# Reading an antibody interface on a TonB family protein

The target, a TonB family protein from Brevundimonas sp. (possibly a single domain of it): MMLVVAAVLGLVGVQEAAPTPLTPFRDVPWTRSPQVEYPAAALSRGVDRGVVTIDCAVEATGALSDCRTTEDQPAELGFGRMALSAMRQARVDTQRWTQSRVAVRLSFVSSEA

The starting binder, an antibody Fv: VH: QVQLVQSGAEVKKPGSSVKVSCKASGGSFSKRRVSWVRQAPGQGLEWMGSILASYGLANYAQKFQGRVTITADESTSTAYMELSSLRSEDTAVYYCARKFELAFAHWGQGTLVTVSS VL: DIQMTQSPSSVSASVGDRVTITCRASQGIYDGLNWYQQKPGKAPKLLIYAINKLQSGVPSRFSGSGSGTDFTLTISSLQPEDFATYYCQQSFDLNTFGQGTKVEIK

A model of the two together, with the target as the first chain:
């Protein structure tokens, strides 16, 4: 059954998940927008900005689950943890958002303009 | 208009300390970081540290950790930088600066500190 | 610490020349890249912030470009007042300046 073995190996390669495309934050139809806070560790270090890219499953209710950070910079200053916390509170309008996942880049800025 | 006015030039002996002041006018003092940047003669710019006055949070470049102390007085809108255990290589112009759009848009006039025996 | 490396260390140029200065960060800094001009005896002057945004009052012959770790300042047609030292600076994780590039008259 060499064809079955080759097909299984080919299907494994074909089944590799594609990355979720980034959507600009304001283009996501939020019914409850994520509310991020600036992490205390970054403030103490004097780091004035941070970047988190976060990818979540969209539940039928519009809640977000299975969230993962794919970018969290500068590292170990708490930006990723703040983003995860904010996304857990967020809701998406599933009448307008039909994809199974959403990925956004969040920018954190501490300086006043 | 934001203006930063620094204290005058100083001549110091090795082993002593210097404290440079930076008085801010215009704009909010308490919610904006004041940074200190130095420049030795003929050399480039070197960030030393900063303070966010409203939180009393100071941070320092690793090179200066343990020798520099940055403080602020909200009542006078003045930041201070004190550098201890001075050596001849600390001879430099010391600038205070504030950010706008995350870049140093506002600079003091500079304070020359000369360390010589 | 994010290291910032400028090249060249100096450039000798004539009025009207196109001058290009490069800056490389030791890691990605997103849009946290700024450029300054400094003349002898003066405080630095902000030229460009966030890679390519021109500070108010800066002539349009100055432009910035780049992404990731590699950034460029361009002076499209050098003027007599442009002879100065130029610094890049990252503002993403604390602050680090490049070592400077001196632009001299040929």
């Amino acid at each position: 059954m060499m064809l079955v073995v080759a097909a299984v190996l080919g299907l494994v390669g074909v089944q590799e998940a594609a990355p979720t495309p980034l959507t600009p934050f304001r283009d996501v139809p939020w019914t409850r927008s994520p509310q991020v806070e600036y992490p205390a560790a970054a403030l103490s270090r004097g780091v004035d900005r941070g970047v988190v890219t976060i990818d979540c499953a969209v539940e039928a209710t519009g809640a977000l689950s299975d969230c993962r950070t794919t970018e969290d910079q500068p590292a170990e200053l708490g930006f990723g943890r703040m983003a995860l916390s904010a996304m857990r509170q967020a809701r998406v309008d599933t009448q307008r958002w039909t994809q199974s996942r959403v990925a956004v880049r969040l920018s954190f800025v501490s300086s006043e303009a | 208009q934001v203006q930063l006015v620094q204290s005058g030039a100083e001549v110091k002996k090795p082993g002593s300390s210097v404290k440079v002041s930076c008085k801010a006018s215009g704009g909010s003092f308490s919610k904006r970081r004041v940074s200190w940047v130095r420049q030795a003669p003929g050399q480039g710019l070197e960030w030393m540290g900063s303070i966010l006055a409203s939180y009393g949070l100071a941070n320092y470049a690793q090179k200066f950790q343990g020798r520099v102390t940055i403080t602020a007085d909200e009542s006078t809108s003045t930041a201070y930088m004190e550098l201890s255990s001075l050596r001849s290589e600390d001879t430099a112009v010391y600038y205070c600066a504030r950010k706008f759009e995350l870049a140093f848009a506002h600079w003091g006039q500079g304070t020359l500190v000369t360390v010589s025996s | 610490d994010i290291q910032m490396t400028q090249s060249p260390s100096s450039v000798s140029a004539s009025v009207g020349d196109r001058v290009t200065i490069t800056c490389r960060a030791s890691q990605g800094i997103y849009d946290g890249l700024n450029w300054y001009q400094q003349k002898p005896g003066k405080a630095p002057k902000l030229l460009i912030y966030a890679i390519n945004k021109l500070q108010s009052g800066v002539p349009s012959r100055f432009s910035g470009s780049g992404s990731g770790t590699d950034f460029t300042l361009t002076i499209s047609s050098l003027q007599p007042e442009d002879f100065a030292t130029y610094y890049c600076q990252q503002s993403f994780d604390l602050n680090t300046f490049g070592q400077g590039t001196k632009v001299e008259i040929k």

The site includes the target's helical Leu43 to Arg45, the loop from Gly46 to Asp48, and the strand from Arg49 to Val51. Nearby lie Glu71, Gln73, Pro74, Val109 and the chain's end.

Binder residues are marked HC (heavy chain) or LC (light chain), and unmarked residues are the target's. Numbering runs sequentially along each chain. All structures and binding outcomes here are computed estimates, and none has been measured. Each step mutates the working design, the best so far, which changes only when predicted binding improves.

## 1. HC Leu102Ile

HC Leu102, in CDR-H3, rests against Arg49 and Val109. With isoleucine here, how does binding compare with the start? It is predicted to be worse. No reliable pose emerges, so we can only guess that branching next to the backbone fits poorly.

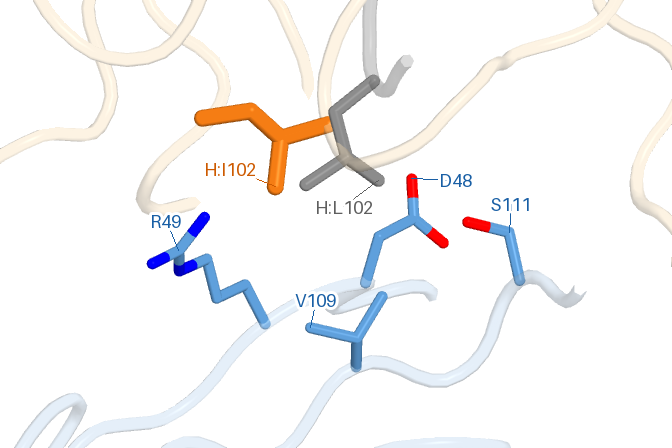
HC Leu102Ile beside Asp48, Arg49, Val109 and Ser111, with the old side chain gray, the new one orange and target residues blue. The close-ups each come from a single predicted structure, whose polar contacts are dashed; a bond that most other predictions lack is treated as absent in the text.

## 2. HC Leu102Ala

What is the verdict on trimming that same leucine to alanine? Unfavorable, with weaker predicted binding. The pose is again uncertain, but a methyl group is probably too short to reach Arg49 and Val109.

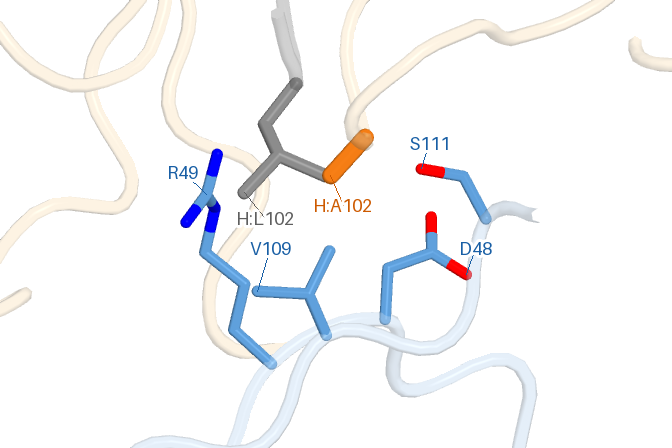
HC Leu102Ala beside Asp48, Arg49, Val109 and Ser111.

## 3. LC Asp93Asn

LC Asp93, in CDR-L3, forms a salt bridge with Arg45 and touches Pro74. Would we expect asparagine to bind less well? No, predicted binding is far stronger, and this becomes the working design.

The Pro74 contact stays, but the salt bridge goes, as do the HC Lys99 bridge to Asp48 and the packing of HC Tyr55 and HC Leu57 on Leu43. These losses do not explain the gain. Perhaps a neutral amide is easier to strip of water than a carboxylate.

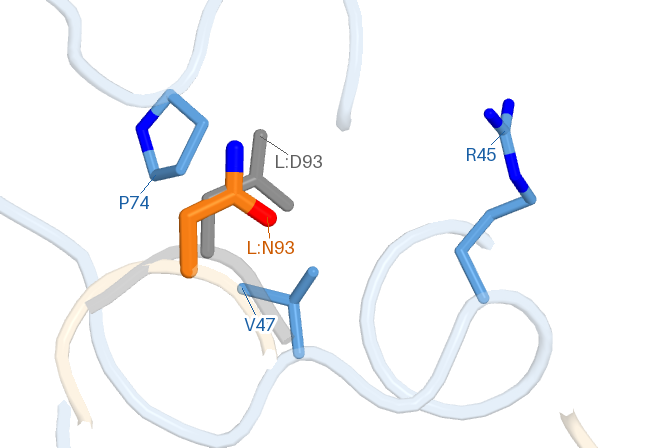
LC Asp93Asn beside Arg45, Val47 and Pro74.

## 4. HC Asn59Leu

HC Asn59, in CDR-H2, lies against Arg45. How does leucine compare? It binds worse in the model, although it touches both Arg45 and Gly46. A greasy side chain may be a poor neighbor for the polar backbone at this helix end.

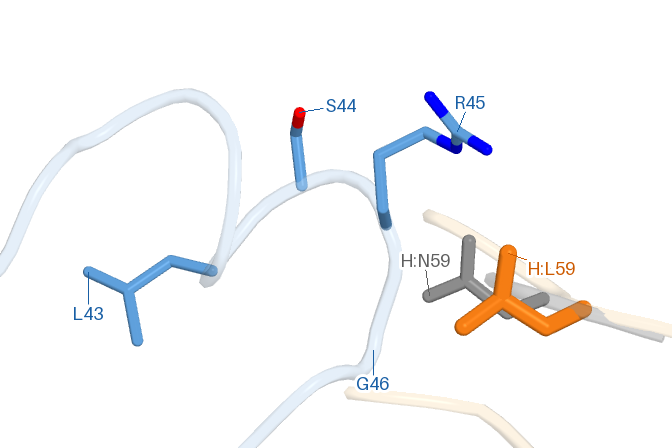
HC Asn59Leu beside target residues Leu43 to Gly46.

## 5. LC Leu94Gly

LC Leu94, in CDR-L3, now covers Gly46. What is the verdict on glycine? Predicted binding weakens. The position has no lasting contact, and LC Phe92 leaves Val51. Glycine probably both opens a gap and loosens the loop.

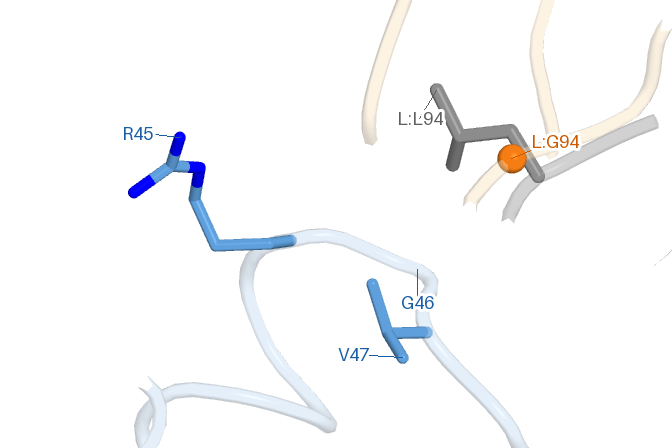
LC Leu94Gly beside Arg45, Gly46 and Val47.

## 6. HC Leu102Phe

HC Leu102 now touches Asp48, Arg49, Val109 and Ala113. Should phenylalanine weaken binding? No, stronger binding is expected, and the mutation is carried forward.

The ring keeps these partners except Val109. Meanwhile HC Arg32 settles against Ala113, and HC Asn59 hydrogen-bonds to the Arg45 backbone. A flat ring may suit the long Arg49 side chain, though the benefit could lie in those other adjustments.

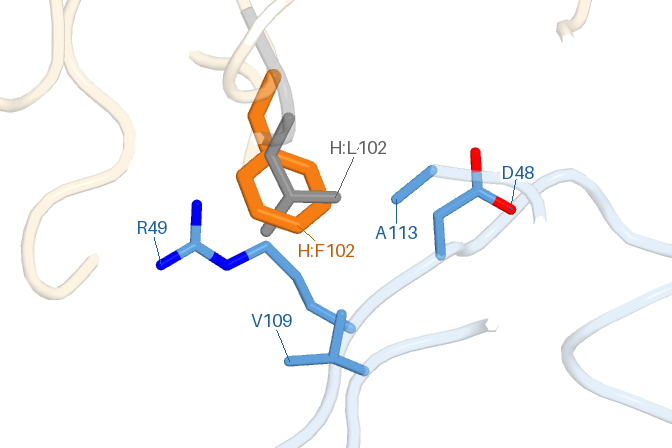
HC Leu102Phe beside Asp48, Arg49, Val109 and Ala113.

## 7. HC Arg32Ile

HC Arg32, in CDR-H1, leans on Ala113 and hydrogen-bonds to its backbone. How does isoleucine measure up against the working design? Predicted binding is far worse. It only grazes Glu112, and a regained HC Lys99 bridge to Asp48 does not compensate. Arginine's reach and positive charge plausibly suit this acidic tail.

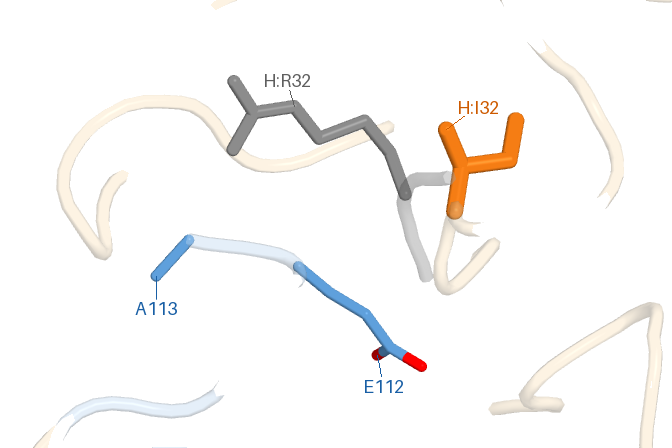
HC Arg32Ile beside Glu112 and Ala113.

## 8. LC Asn93Leu

LC Asn93 sits against Pro74. What should we make of leucine here? The prediction is unfavorable. Pro74 is still contacted, and HC Asn59 gains a hydrogen bond to the Ser44 backbone, but HC Arg33 loses its bond to the Leu43 backbone and HC Arg32 stops packing on Ala113. Of the three residues tried, the polar but uncharged one seems to fit best.

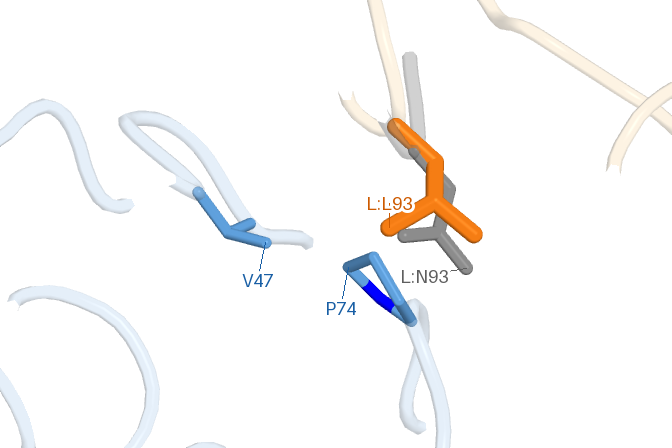
LC Asn93Leu beside Val47 and Pro74.

## 9. LC Phe92Trp

LC Phe92, in CDR-L3, spans Arg49, Gly50, Val51, Gln73 and Pro74. Would tryptophan bind less well? No, comparable binding is expected, so phenylalanine stays. The larger ring meets the same residues, while HC Arg32 eases off Ala113. Apparently either ring can cover this patch.

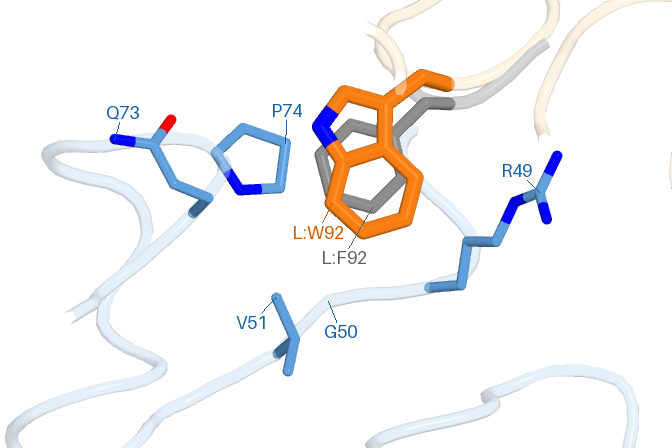
LC Phe92Trp beside Arg49, Gly50, Val51, Gln73 and Pro74.

## 10. HC Ala58Lys

HC Ala58, in CDR-H2, only brushes Ser44. How does lysine compare? It is predicted to bind worse. It comes no closer to Ser44, and HC Arg32 loses its packing on Ala113. The local contacts offer no clear explanation.

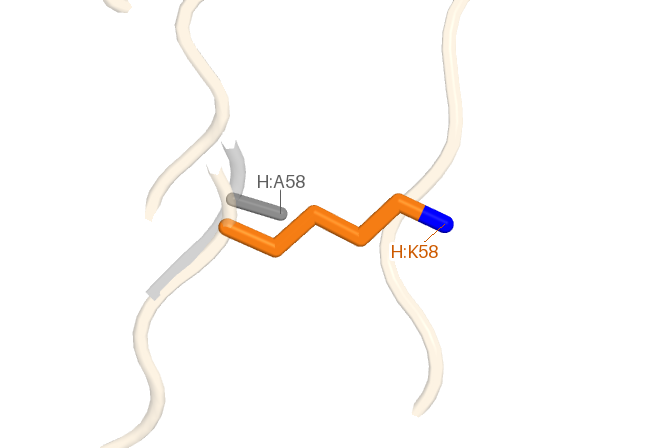
HC Ala58Lys, with no target residue near enough to draw.

## 11. LC Asp31Lys

LC Asp31, in CDR-L1, forms a salt bridge with Arg49. What is the verdict on reversing its charge? Weaker predicted binding. Lysine hardly meets Arg49, and packing is lost between LC Phe92 and Val51 and between HC Arg32 and Ala113. Trading attraction for repulsion is the likely cause.

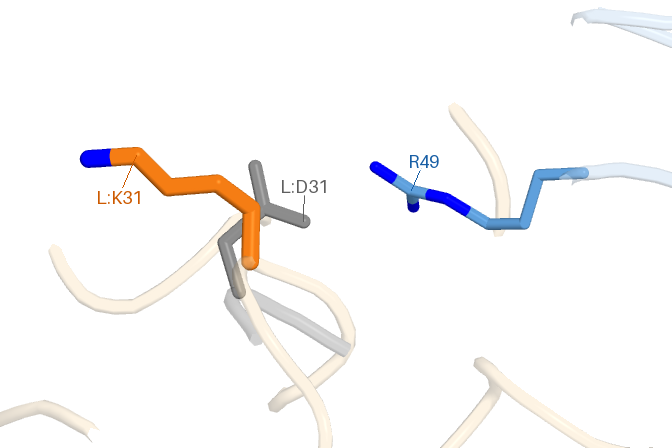
LC Asp31Lys beside Arg49.

## 12. HC Phe102Tyr

HC Phe102 contacts Asp48, Arg49 and Ala113. Would we anticipate weaker binding from an added hydroxyl? Yes, that is the prediction. Tyrosine adds Val109 and a hydrogen bond to the Ser110 backbone, but HC Asn59 loses its bond to Arg45 and HC Arg32 its packing on Ala113. Accommodating the hydroxyl may shift the binder at a net cost.

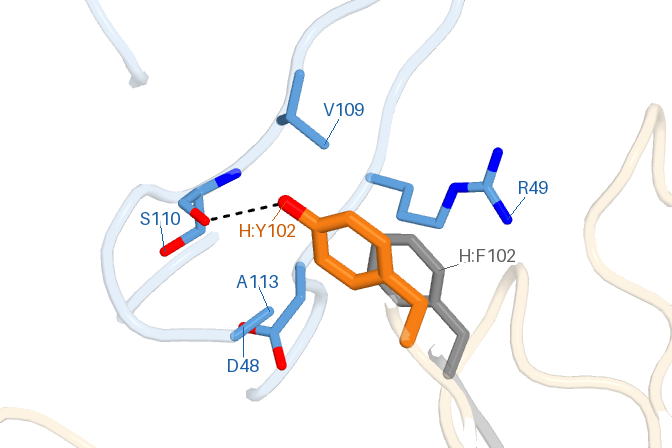
HC Phe102Tyr beside Asp48, Arg49, Val109, Ser110 and Ala113.

## 13. LC Leu94Tyr

LC Leu94 lies across Arg45 and Gly46. How does tyrosine fare against the working design? Its modelled binding is worse. A hydrogen bond to the Arg45 backbone replaces the packing, and HC Arg32 again loosens from Ala113. With glycine also weaker, a medium aliphatic side chain seems the best fit.

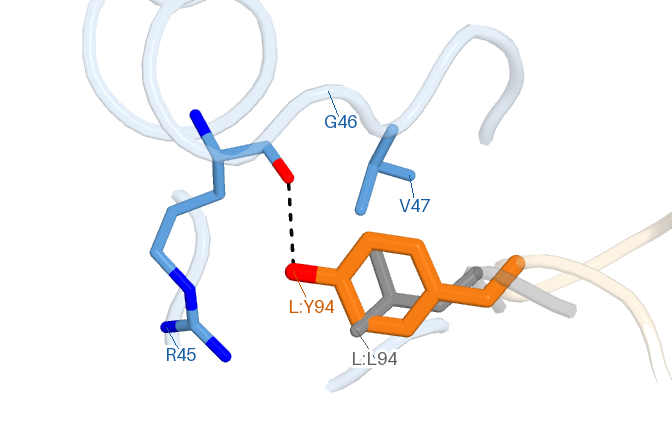
LC Leu94Tyr beside Arg45, Gly46 and Val47.

## 14. HC Asn59Ser

HC Asn59 presses on Arg45 and hydrogen-bonds to its backbone. What is the verdict on serine? Favorable: predicted binding strengthens, and this becomes the working design.

Serine keeps the hydrogen bond without the packing. Given the leucine result, small and polar seems to suit this spot. HC Arg32 also gives up both its contacts with Ala113, so those alone are unlikely to explain the large drop in step 7.

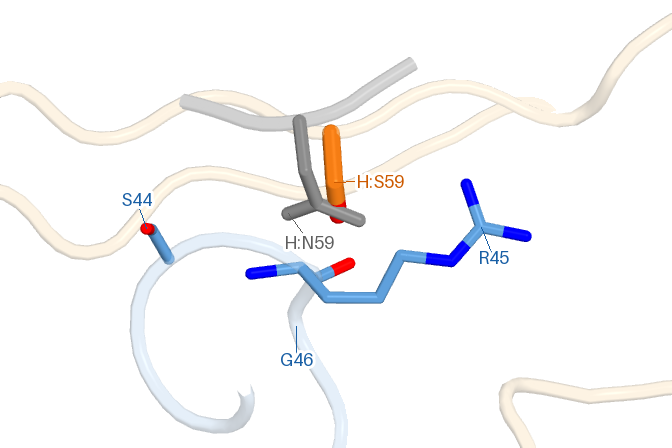
HC Asn59Ser beside Ser44, Arg45 and Gly46.

## 15. LC Phe92Trp

LC Phe92 still covers Arg49 to Val51, Gln73 and Pro74. With HC Ser59 in place, should tryptophan bind less well? No, predicted binding is comparable, and phenylalanine remains. The ring's partners are unchanged. HC Tyr55 picks up Glu112 while HC Phe102 lets go of Val109, perhaps an even trade.

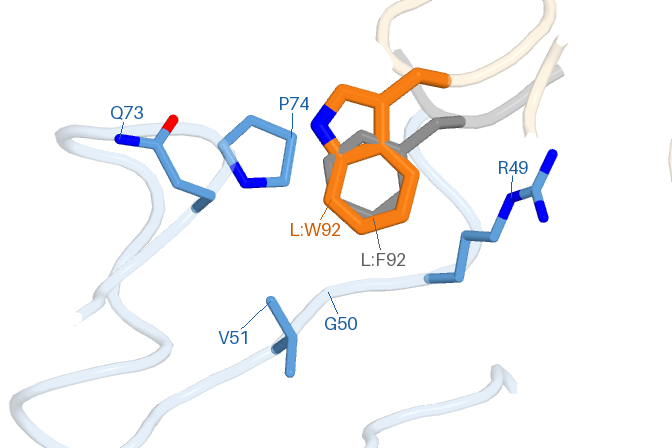
LC Phe92Trp beside Arg49, Gly50, Val51, Gln73 and Pro74.

## 16. LC Phe92Leu

How does binding compare when leucine replaces that same phenylalanine? It is predicted to be worse. Only the Pro74 contact survives, and HC Lys99 takes over the Asp48 salt bridge from HC Arg33. The patch appears to need the breadth of an aromatic ring.

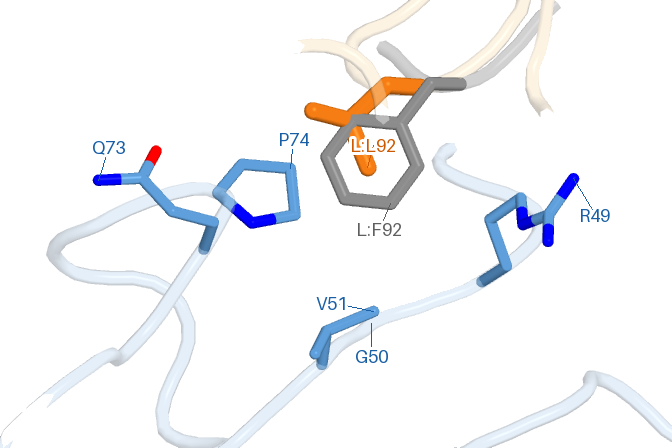
LC Phe92Leu beside Arg49, Gly50, Val51, Gln73 and Pro74.

## 17. HC Phe102Leu

HC Phe102 now touches Asp48, Arg49, Val109 and Ala113. What is the verdict on returning to leucine? No real change is predicted, so phenylalanine stays. Leucine loses only Ala113. The ring's advantage in step 6 may therefore depend on the rest of the binder, which now carries HC Ser59.

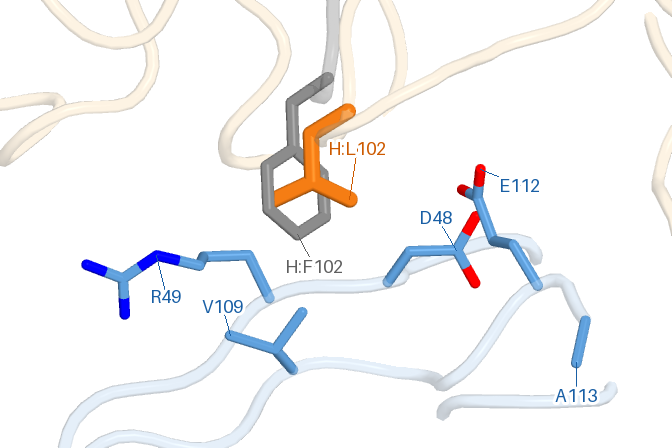
HC Phe102Leu beside Asp48, Arg49, Val109, Glu112 and Ala113.

## 18. HC Arg33Ser

HC Arg33, in CDR-H1, hydrogen-bonds to the Leu43 backbone, lies on Gly46 and Asp48, and forms a salt bridge with Asp48. Would we expect serine to bind less well? Yes, far weaker binding is predicted. The binder adopts a different pose, with serine hydrogen-bonded to Glu37. The arginine probably anchors the original orientation.

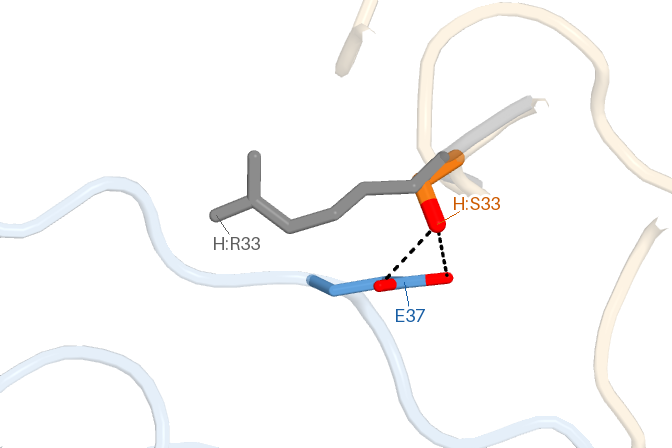
HC Arg33Ser beside Glu37, with the old binder laid onto the new pose.

## What the target asks of a binder

The best design comes from step 14 and carries HC Asn59Ser/Leu102Phe and LC Asp93Asn. It is predicted to bind far better than the start, with moderate confidence in the modelled interface.

Its sequence: VH: QVQLVQSGAEVKKPGSSVKVSCKASGGSFSKRRVSWVRQAPGQGLEWMGSILASYGLASYAQKFQGRVTITADESTSTAYMELSSLRSEDTAVYYCARKFEFAFAHWGQGTLVTVSS VL: DIQMTQSPSSVSASVGDRVTITCRASQGIYDGLNWYQQKPGKAPKLLIYAINKLQSGVPSRFSGSGSGTDFTLTISSLQPEDFATYYCQQSFNLNTFGQGTKVEIK

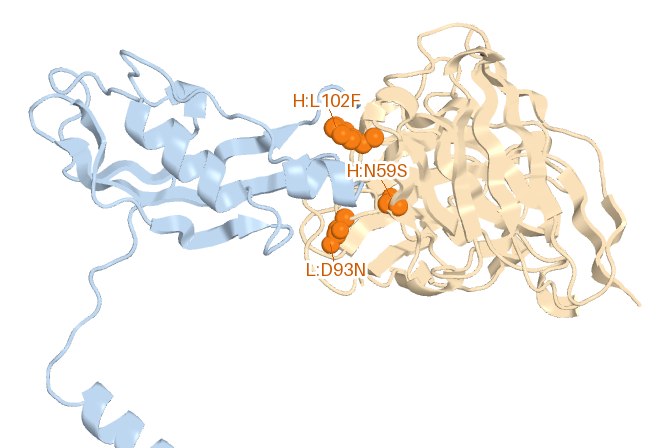
The final complex, with the target pale blue, the binder pale orange and the side chains that differ from the start as orange spheres.

The predictions favor opposite charges for two neighboring target residues: HC Arg33 for Asp48 and LC Asp31 for Arg49. They also favor arginine at HC 32, though the reason is less clear. For packing, they prefer phenylalanine or tryptophan at LC 92, leucine at LC 94, and phenylalanine or leucine at HC 102. Neutral polar residues do best at two other positions, with serine at HC 59 against the Arg45 backbone and asparagine at LC 93 beside Pro74. HC Leu52, HC Tyr55 and HC Leu57 cover Leu43, and LC Tyr30 hydrogen-bonds to Glu71, but these positions remain untested.

The predictions argue against removing either CDR-H1 arginine, placing lysine at LC 31 or HC 58, and putting leucine at HC 59, LC 92 or LC 93. They also disfavor aspartate at LC 93, glycine or tyrosine at LC 94, and alanine, isoleucine or tyrosine at HC 102. On this surface, an extra hydrogen bond or salt bridge does not by itself mean stronger predicted binding.